# Editing a nanobody against Cellulomonas FtsQ/DivIB

The starting design is a nanobody that the model cannot place reliably on its target, the cell division protein FtsQ/DivIB from Cellulomonas.

Target sequence: EGVQVGRADAPPDGLPAVDVPVGDERTLTAVLRVLEQLPPDLLGQVQSVAARTQDTVTMQLRDGPQVDWGSADETPLKVAVLGALRAAPEAAGASVLDVSAPRMPITR

Starting binder: QVQLVESGGGLVQAGGSLRLSCVVSGSDLSGFMMGWYRQAPGKQRELVAAILRTGRKLYVDSVKGRFTISKDNAKKTVYLQMNSLKPEDTADYFCNLRRRDDGPQDVWGQGTQVTVSS

Folding the sequences together gives this model.
Amino acid sequence: EGVQVGRADAPPDGLPAVDVPVGDERTLTAVLRVLEQLPPDLLGQVQSVAARTQDTVTMQLRDGPQVDWGSADETPLKVAVLGALRAAPEAAGASVLDVSAPRMPITR
Amino acid sequence: QVQLVESGGGLVQAGGSLRLSCVVSGSDLSGFMMGWYRQAPGKQRELVAAILRTGRKLYVDSVKGRFTISKDNAKKTVYLQMNSLKPEDTADYFCNLRRRDDGPQDVWGQGTQVTVSS
Repeated sequence: EGVQVGRADAPPDGLPAVDVPVGDERTLTAVLRVLEQLPPDLLGQVQSVAARTQDTVTMQLRDGPQVDWGSADETPLKVAVLGALRAAPEAAGASVLDVSAPRMPITR
Repeated sequence: QVQLVESGGGLVQAGGSLRLSCVVSGSDLSGFMMGWYRQAPGKQRELVAAILRTGRKLYVDSVKGRFTISKDNAKKTVYLQMNSLKPEDTADYFCNLRRRDDGPQDVWGQGTQVTVSS
């Protein structure tokens, strides 16, 4: 059970697409560490995860903003900050939520 | 010592199906991330599908909806069901067992060849 998600005409199964440079084991490891720590509800909203390096993980949320995650470090805090940003009316129109420095998040 | 033995590869026509098996000896499956990778001639090895330690599954975009990863803890076996096969799926397929967060030492099998003809 691992169907493509992110289409409006089908319910998602909660499994994101992953885009990491072929052969880059350090970057793949960072992405996997992030995905293992996401709560099920958040993981279900992730359409795709990409990373060019182990420090530049990004996520595209289904029908939502891009999230700049950075590294796998402090992922539980980043989850909490993301939740707060998504609940904040001030951030509702942002196309990018940057939680890579979770104590100083940025919306754009 | 932990060993992984893949089987189930072969030659199949486009649109066909195969089921790969990976039998693990020397350990049970608990506490590990299990994955299938593939390597086509002249290319680097790439992730195909994984079962995270939490039981959650993930797939690369090119195989979503066609491939299914699963495991049987009692048989110490990881499976990859491959449906709607395409010639671009032709590759050696490798099973991988990855330790939690403390080991750079992944365990790899020797691989099983899948060839999809048109």

Every structure and outcome here is computed, and none is measured. Residues are numbered sequentially along each chain, not by an antibody scheme. Edits always belong to the binder, and each variant is compared with the parent, the best design so far.

## Arg56→Thr, Arg98→Tyr

Q: Neither arginine has dependable contacts. Does Arg56→Thr in CDR2 help alongside Arg98→Tyr in CDR3?

A: Computed binding goes down. The placement remains uncertain, so contacts cannot explain why.

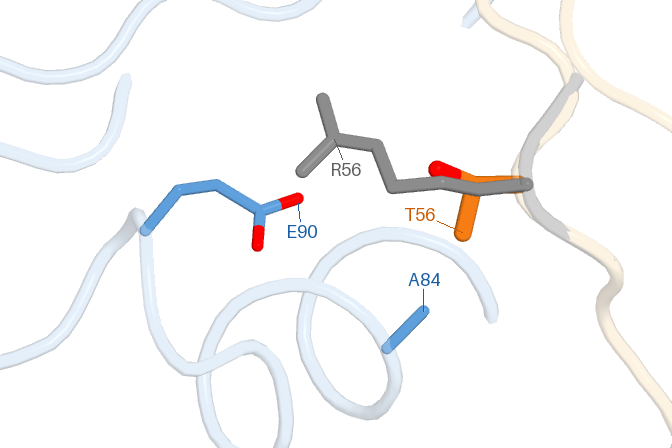
Arg56→Thr near target Ala84 and Glu90, with the old side chain gray, the new orange and the target blue. Throughout, dashed lines are the polar contacts of just the one model drawn; only those that persist from model to model count as bonds in the text.

## Arg56→Ser, Arg98→Gly

Q: What about smaller replacements, Arg56→Ser and Arg98→Gly?

A: This variant is also predicted to bind worse, again without an interface to interpret.

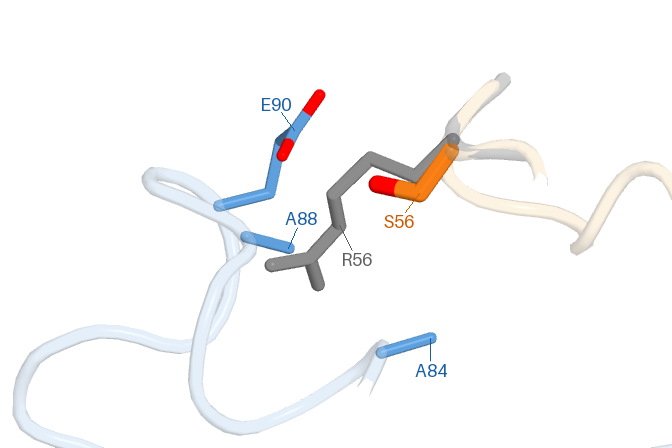
Arg56→Ser near target Ala84, Ala88 and Glu90.

## Met33→Ile, Arg100→Phe

Q: What do Met33→Ile in CDR1 and Arg100→Phe in CDR3 do, at positions without defined contacts?

A: Computed binding goes up sharply, and this becomes the parent. The binder now settles with Ile33 against target Glu36 and Phe100 across target Thr29, Leu32 and Arg33. A ring plausibly suits this helix better than a positive charge beside target Arg33, though either edit could contribute.

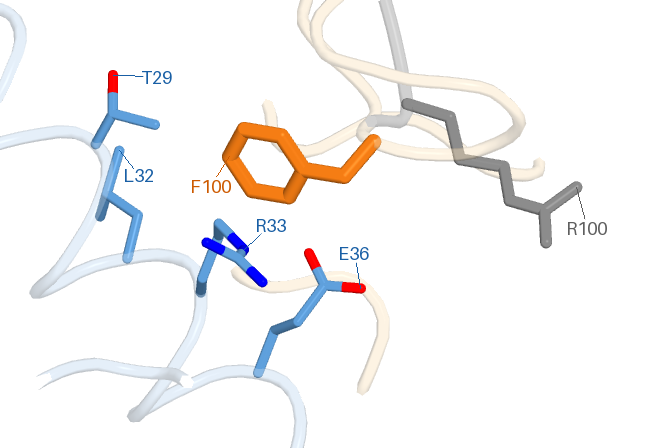
Arg100→Phe with target Thr29, Leu32, Arg33 and Glu36.

## Leu52→Phe, Phe100→Leu

Q: Leu52 in CDR2 touches target Leu35, and Phe100 lies on the same helix. What if they trade side chains, Leu52→Phe and Phe100→Leu?

A: The predicted effect is negative. Phe52 adds target Leu32 and Glu36, but Leu100 loses target Thr29. Binder Leu58 and Tyr59 also leave target Pro16 and Leu15, respectively. These losses may outweigh the gains.

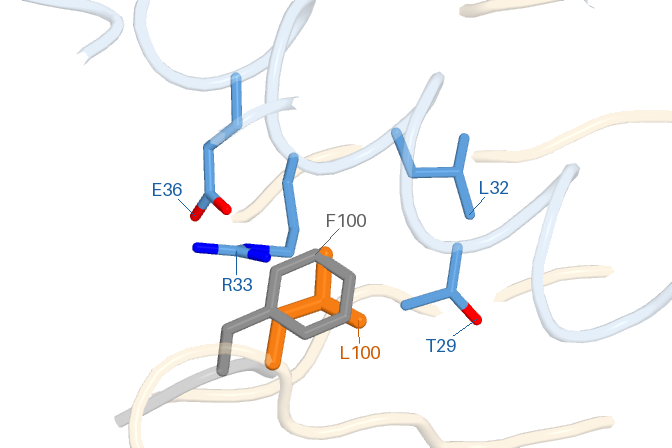
Phe100→Leu with target Thr29, Leu32, Arg33 and Glu36.

## Lys57→Leu, Tyr59→Met

Q: Both CDR2 residues touch target Leu15. How do Lys57→Leu and Tyr59→Met fare?

A: Computed binding is about unchanged, so the parent stays. Both replacements still touch that leucine, which seems to accept varied partners.

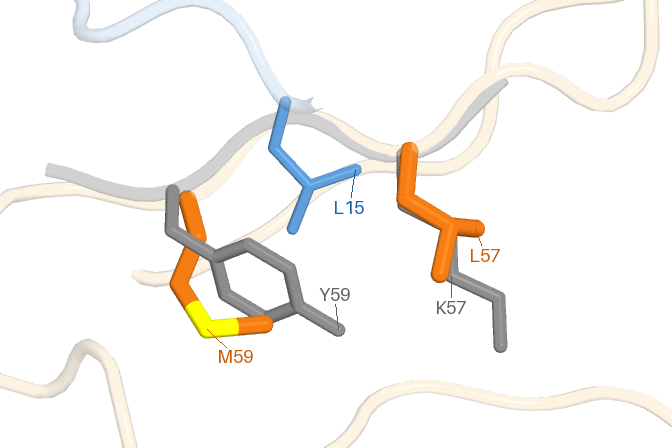
Lys57→Leu and Tyr59→Met with target Leu15.

## Leu52→Phe, Phe100→Tyr

Q: Returning to the pair facing the target helix, what follows from Leu52→Phe with Phe100→Tyr?

A: The predicted effect is neutral. Phe52 meets target Leu32 and Glu36, while Tyr100 hydrogen-bonds to target Arg33 and Glu36. The binder shifts, gaining hydrogen bonds through its Arg56 and Arg98 but losing packing through its Ile33, Gln44 and Glu46. These changes may cancel.

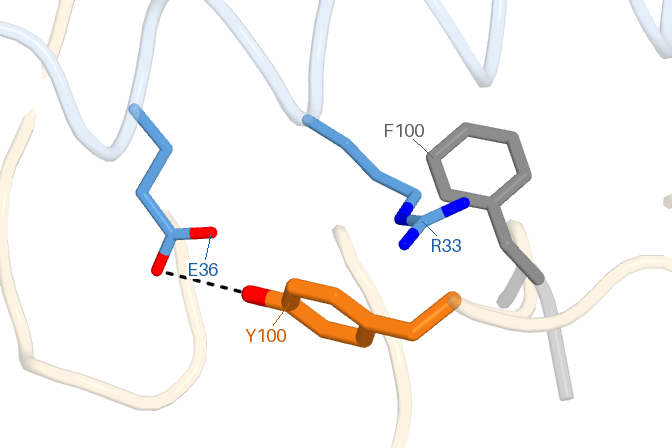
Phe100→Tyr with target Arg33 and Glu36.

## Leu58→Ile

Q: Leu58 in CDR2 rests against target Pro16, Val18 and Leu35. Does Leu58→Ile matter?

A: Computed binding holds roughly steady. Isoleucine keeps the same partners, suggesting that this nonpolar patch tolerates different branching.

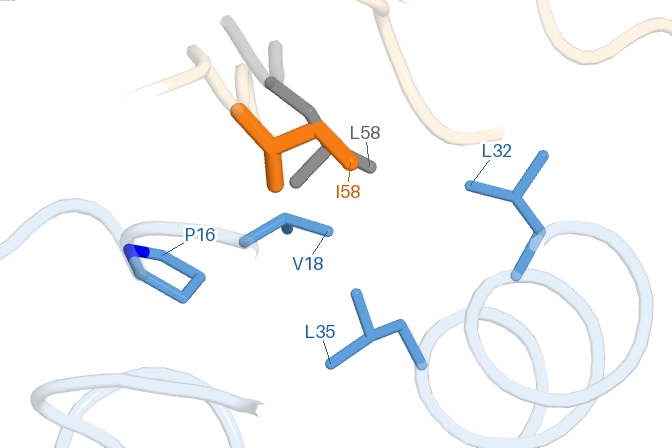
Leu58→Ile with target Pro16, Val18, Leu32 and Leu35.

## Ile33→Asn, Arg98→Leu

Q: Ile33 touches target Glu36, and Arg98 forms a salt bridge with target Glu25. What happens with Ile33→Asn and Arg98→Leu?

A: The variant is a much poorer predicted binder, with no reliable placement. Leucine cannot form the salt bridge, and polar asparagine may pack less well, but their shares are unknown.

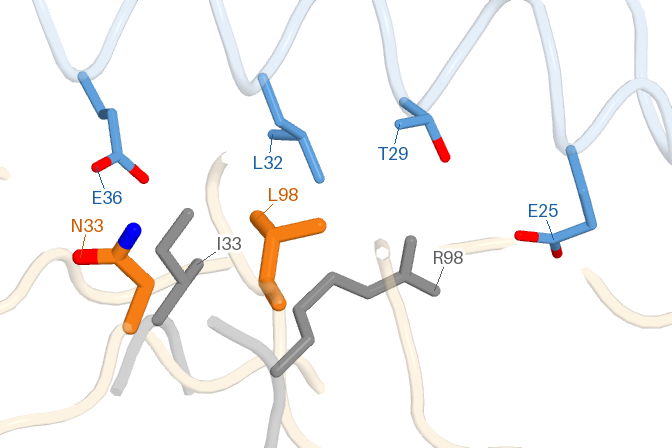
Ile33→Asn and Arg98→Leu with target Glu25, Thr29, Leu32 and Glu36.

## Arg56→Lys

Q: Arg56 lies against target Gly14 and Leu43. What does Arg56→Lys change?

A: Predicted binding stays level. Lysine hydrogen-bonds to the target's Gly14 backbone and touches its Leu15, Pro16 and Leu43. One long, positive side chain apparently serves like the other.

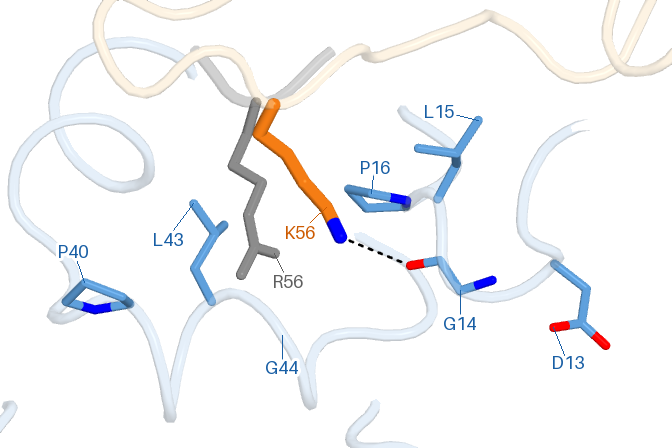
Arg56→Lys with target Gly14, Leu15, Pro16 and Leu43.

## Leu52→Pro, Thr54→Ile

Q: In CDR2, Leu52 contacts target Leu35 and Thr54 grazes target Leu43. How do Leu52→Pro and Thr54→Ile fare?

A: Computed binding goes down steeply, and the binder's position becomes uncertain. Proline may distort the CDR2 backbone, although isoleucine could also be responsible.

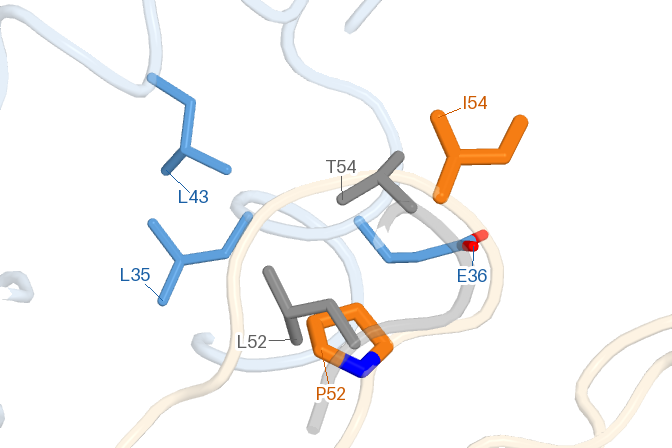
Leu52→Pro and Thr54→Ile with target Leu35, Glu36 and Leu43.

## Arg53→Tyr, Phe100→Thr

Q: Arg53 in CDR2 forms a salt bridge with target Glu36, on the helix Phe100 covers. What about Arg53→Tyr with Phe100→Thr?

A: This variant is far less likely to bind, by the model, and has no settled interface. Removing a charge pair and a broad ring together probably costs too much.

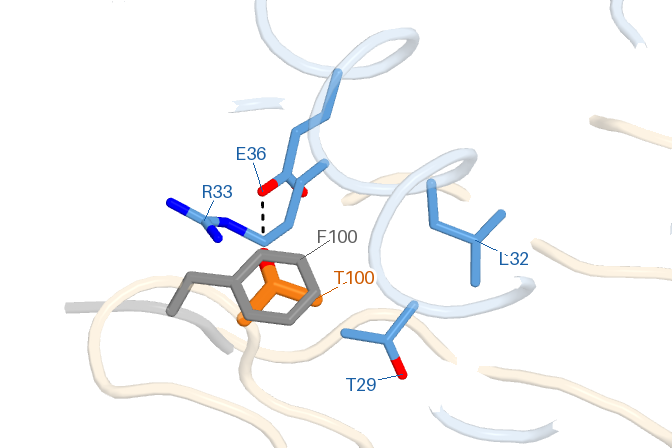
Phe100→Thr with target Thr29, Leu32, Arg33 and Glu36.

## Arg53→Ser, Phe100→Trp

Q: Starting from those same contacts, what do Arg53→Ser and Phe100→Trp do?

A: The predicted effect is negative. The binder moves, and both new residues hydrogen-bond to target Glu36, with Trp100 lying on target Glu36 and Gln37. This may not repay the lost salt bridge and packing on target Leu32.

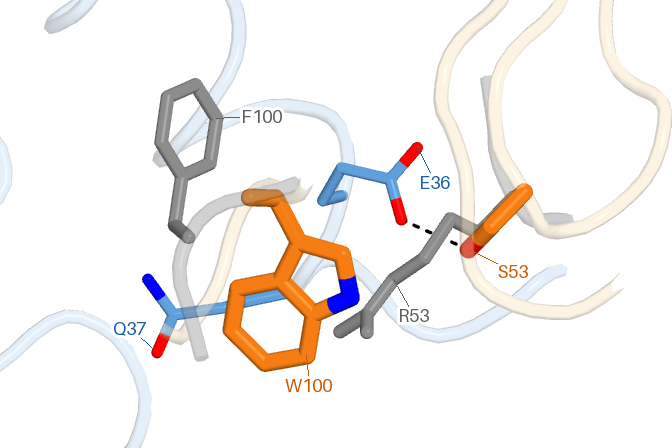
Arg53→Ser and Phe100→Trp with target Glu36 and Gln37.

## Phe100→Tyr

Q: Phe100 spans target Thr29, Leu32 and Arg33. What does Phe100→Tyr do alone?

A: The variant is predicted to bind worse. Tyrosine keeps only target Arg33, so its hydroxyl seems to disturb the ring's fit. The earlier neutral pairing with Leu52→Phe suggests that Phe52 compensates there.

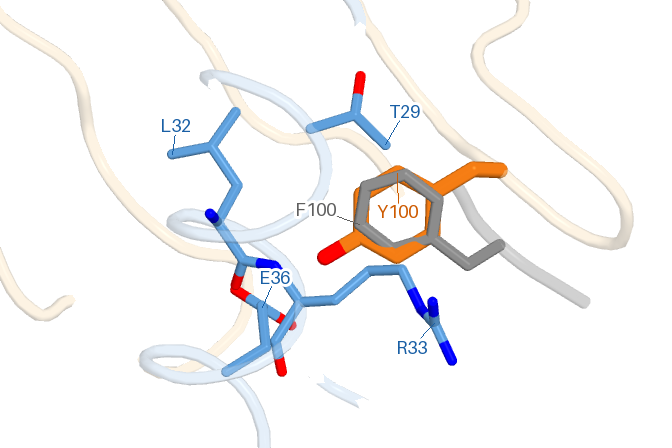
Phe100→Tyr with target Thr29, Leu32, Arg33 and Glu36.

## Ile33→Asp, Phe100→Tyr

Q: Ile33 rests on target Glu36. What if Ile33→Asp accompanies Phe100→Tyr on that helix?

A: The predicted effect is strongly negative, leaving no trustworthy placement. The drop exceeds that of tyrosine alone, plausibly because aspartate repels target Glu36.

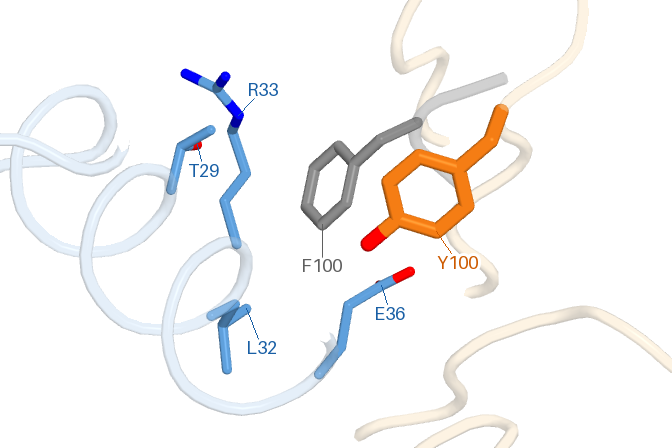
Phe100→Tyr with target Thr29, Leu32, Arg33 and Glu36.

## Arg98→Glu, Phe100→Lys

Q: Arg98 pairs with target Glu25, and Phe100 reaches target Arg33. How do Arg98→Glu and Phe100→Lys fare?

A: Computed binding goes far down, and the model cannot seat the binder. In the parent's arrangement, each new residue would probably face a like charge.

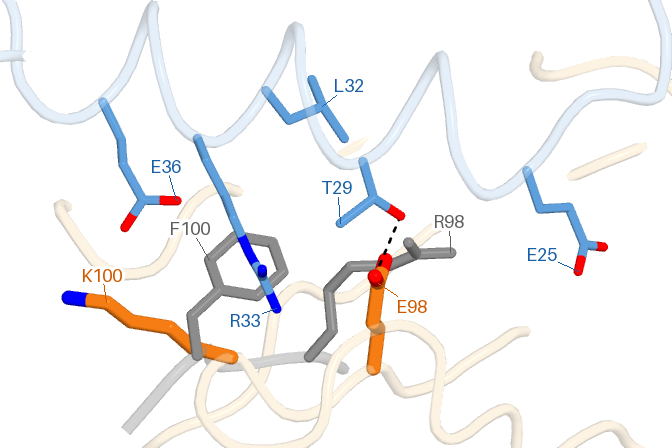
Arg98→Glu and Phe100→Lys with target Glu25, Thr29, Leu32 and Arg33.

## Leu58→Arg

Q: What does Leu58→Arg do where leucine meets target Pro16, Val18 and Leu35?

A: It makes a far poorer predicted binder, lacking a dependable position. Burying a long, charged side chain in this nonpolar patch is the likely cost.

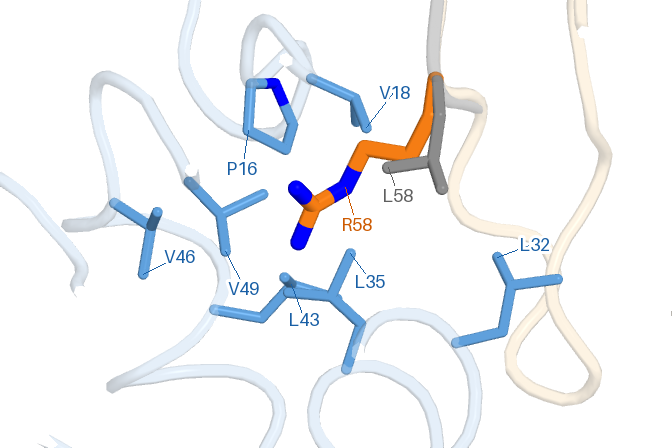
Leu58→Arg with target Pro16, Val18, Leu35 and neighbours.

## Arg56→Phe

Q: Arg56 contacts target Gly14 and Leu43. What follows from Arg56→Phe?

A: The variant is predicted to bind better and becomes the parent. Phe56 lies against target Pro16 and Leu43, while binder Leu58 gives up that proline. These nonpolar partners appear to prefer a ring to arginine or lysine.

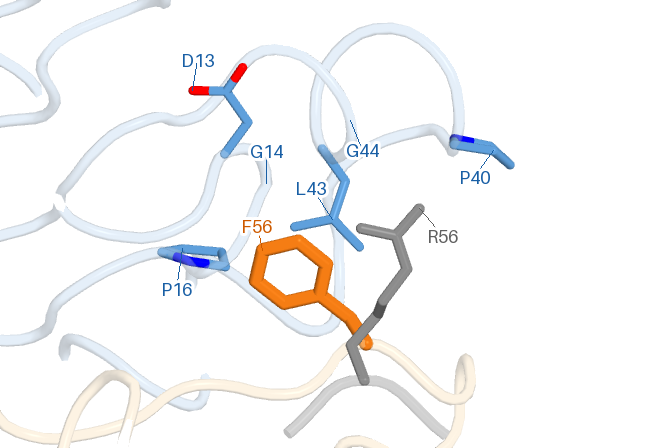
Arg56→Phe with target Gly14, Pro16, Leu43 and neighbours.

## Phe56→Trp, Leu58→Thr

Q: Phe56 touches target Pro16 and Leu43, and Leu58 touches target Val18 and Leu35. What about Phe56→Trp with Leu58→Thr?

A: Binding is much less likely, by the model. The binder shifts, with Trp56 meeting target Pro11, Pro12, Leu43 and Gly44. Thr58 hydrogen-bonds to the target's Pro16 backbone but loses its Leu35. Binder Tyr59 loses target Leu15 and a backbone hydrogen bond with target Pro16. Extra bulk, reduced nonpolar packing or both may displace CDR2.

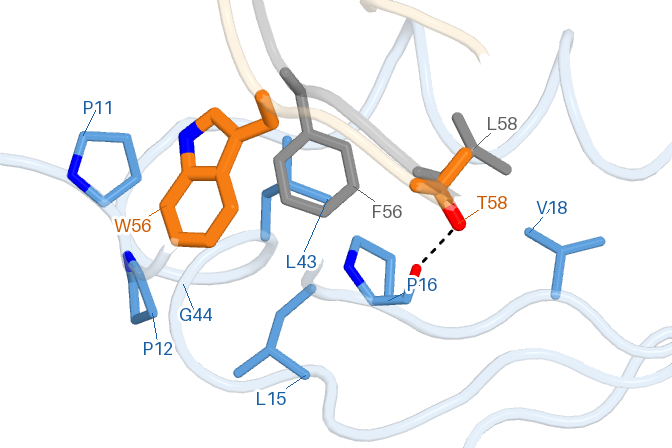
Phe56→Trp and Leu58→Thr with target Pro11, Pro12, Pro16, Val18 and Leu43.

## Leu52→Phe, Lys57→Glu

Q: Leu52 now touches target Leu35 and Glu36, while Lys57 only brushes target Pro16. How do Leu52→Phe and Lys57→Glu fare?

A: Computed binding goes up, and both edits are kept. Phe52 adds target Leu32, while Glu57 remains peripheral. Binder Leu58 gains target Pro16 and Ala17, and binder Arg98 hydrogen-bonds to target Thr29, although binder Arg53 loses a backbone hydrogen bond to target Glu36. Fuller packing is a plausible reason, but neither edit is tested alone.

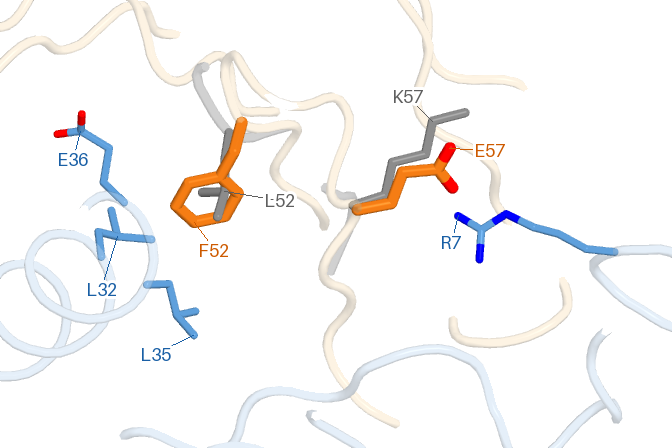
Leu52→Phe and Lys57→Glu with target Arg7, Leu32, Leu35 and Glu36.

## The resulting design

The best design carries Met33→Ile, Leu52→Phe, Arg56→Phe, Lys57→Glu and Arg100→Phe. It is a far better predicted binder than the start, with a confidently modelled interface.

Final sequence: QVQLVESGGGLVQAGGSLRLSCVVSGSDLSGFIMGWYRQAPGKQRELVAAIFRTGFELYVDSVKGRFTISKDNAKKTVYLQMNSLKPEDTADYFCNLRRFDDGPQDVWGQGTQVTVSS

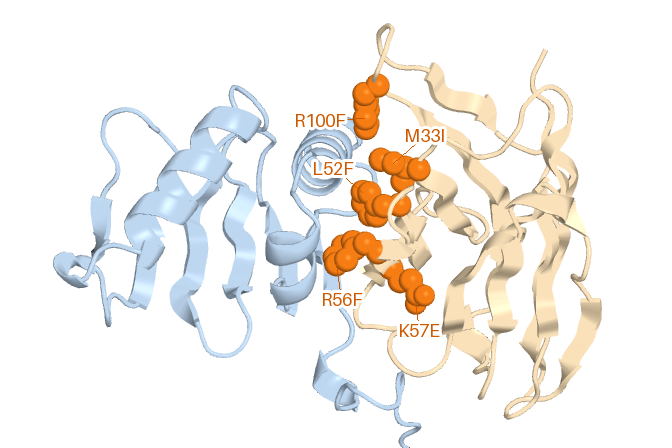
The whole complex, target pale blue and binder pale orange, with side chains that differ from the start as orange spheres.

On the target helix, the predictions favor nonpolar packing from binder Ile33, Phe52 and Phe100, flanked by salt bridges from binder Arg53 to target Glu36 and binder Arg98 to target Glu25. Variants replacing either arginine all fare worse, though each includes another edit.

Beside the helix, they favor binder Phe56 against target Pro16, Leu43 and Val46, and leucine or isoleucine at binder position 58. The backbone of binder Tyr59 pairs with target Pro16 and Val18, while framework Tyr37 and Leu47 cover target Leu28. Binder position 57 seems permissive.

The predictions argue against arginine at binder position 58, acids facing the target's glutamates, and replacing Phe100, even with tyrosine. Proline at 52, and tryptophan at 56 with threonine at 58, also look unfavorable, on the evidence of paired edits.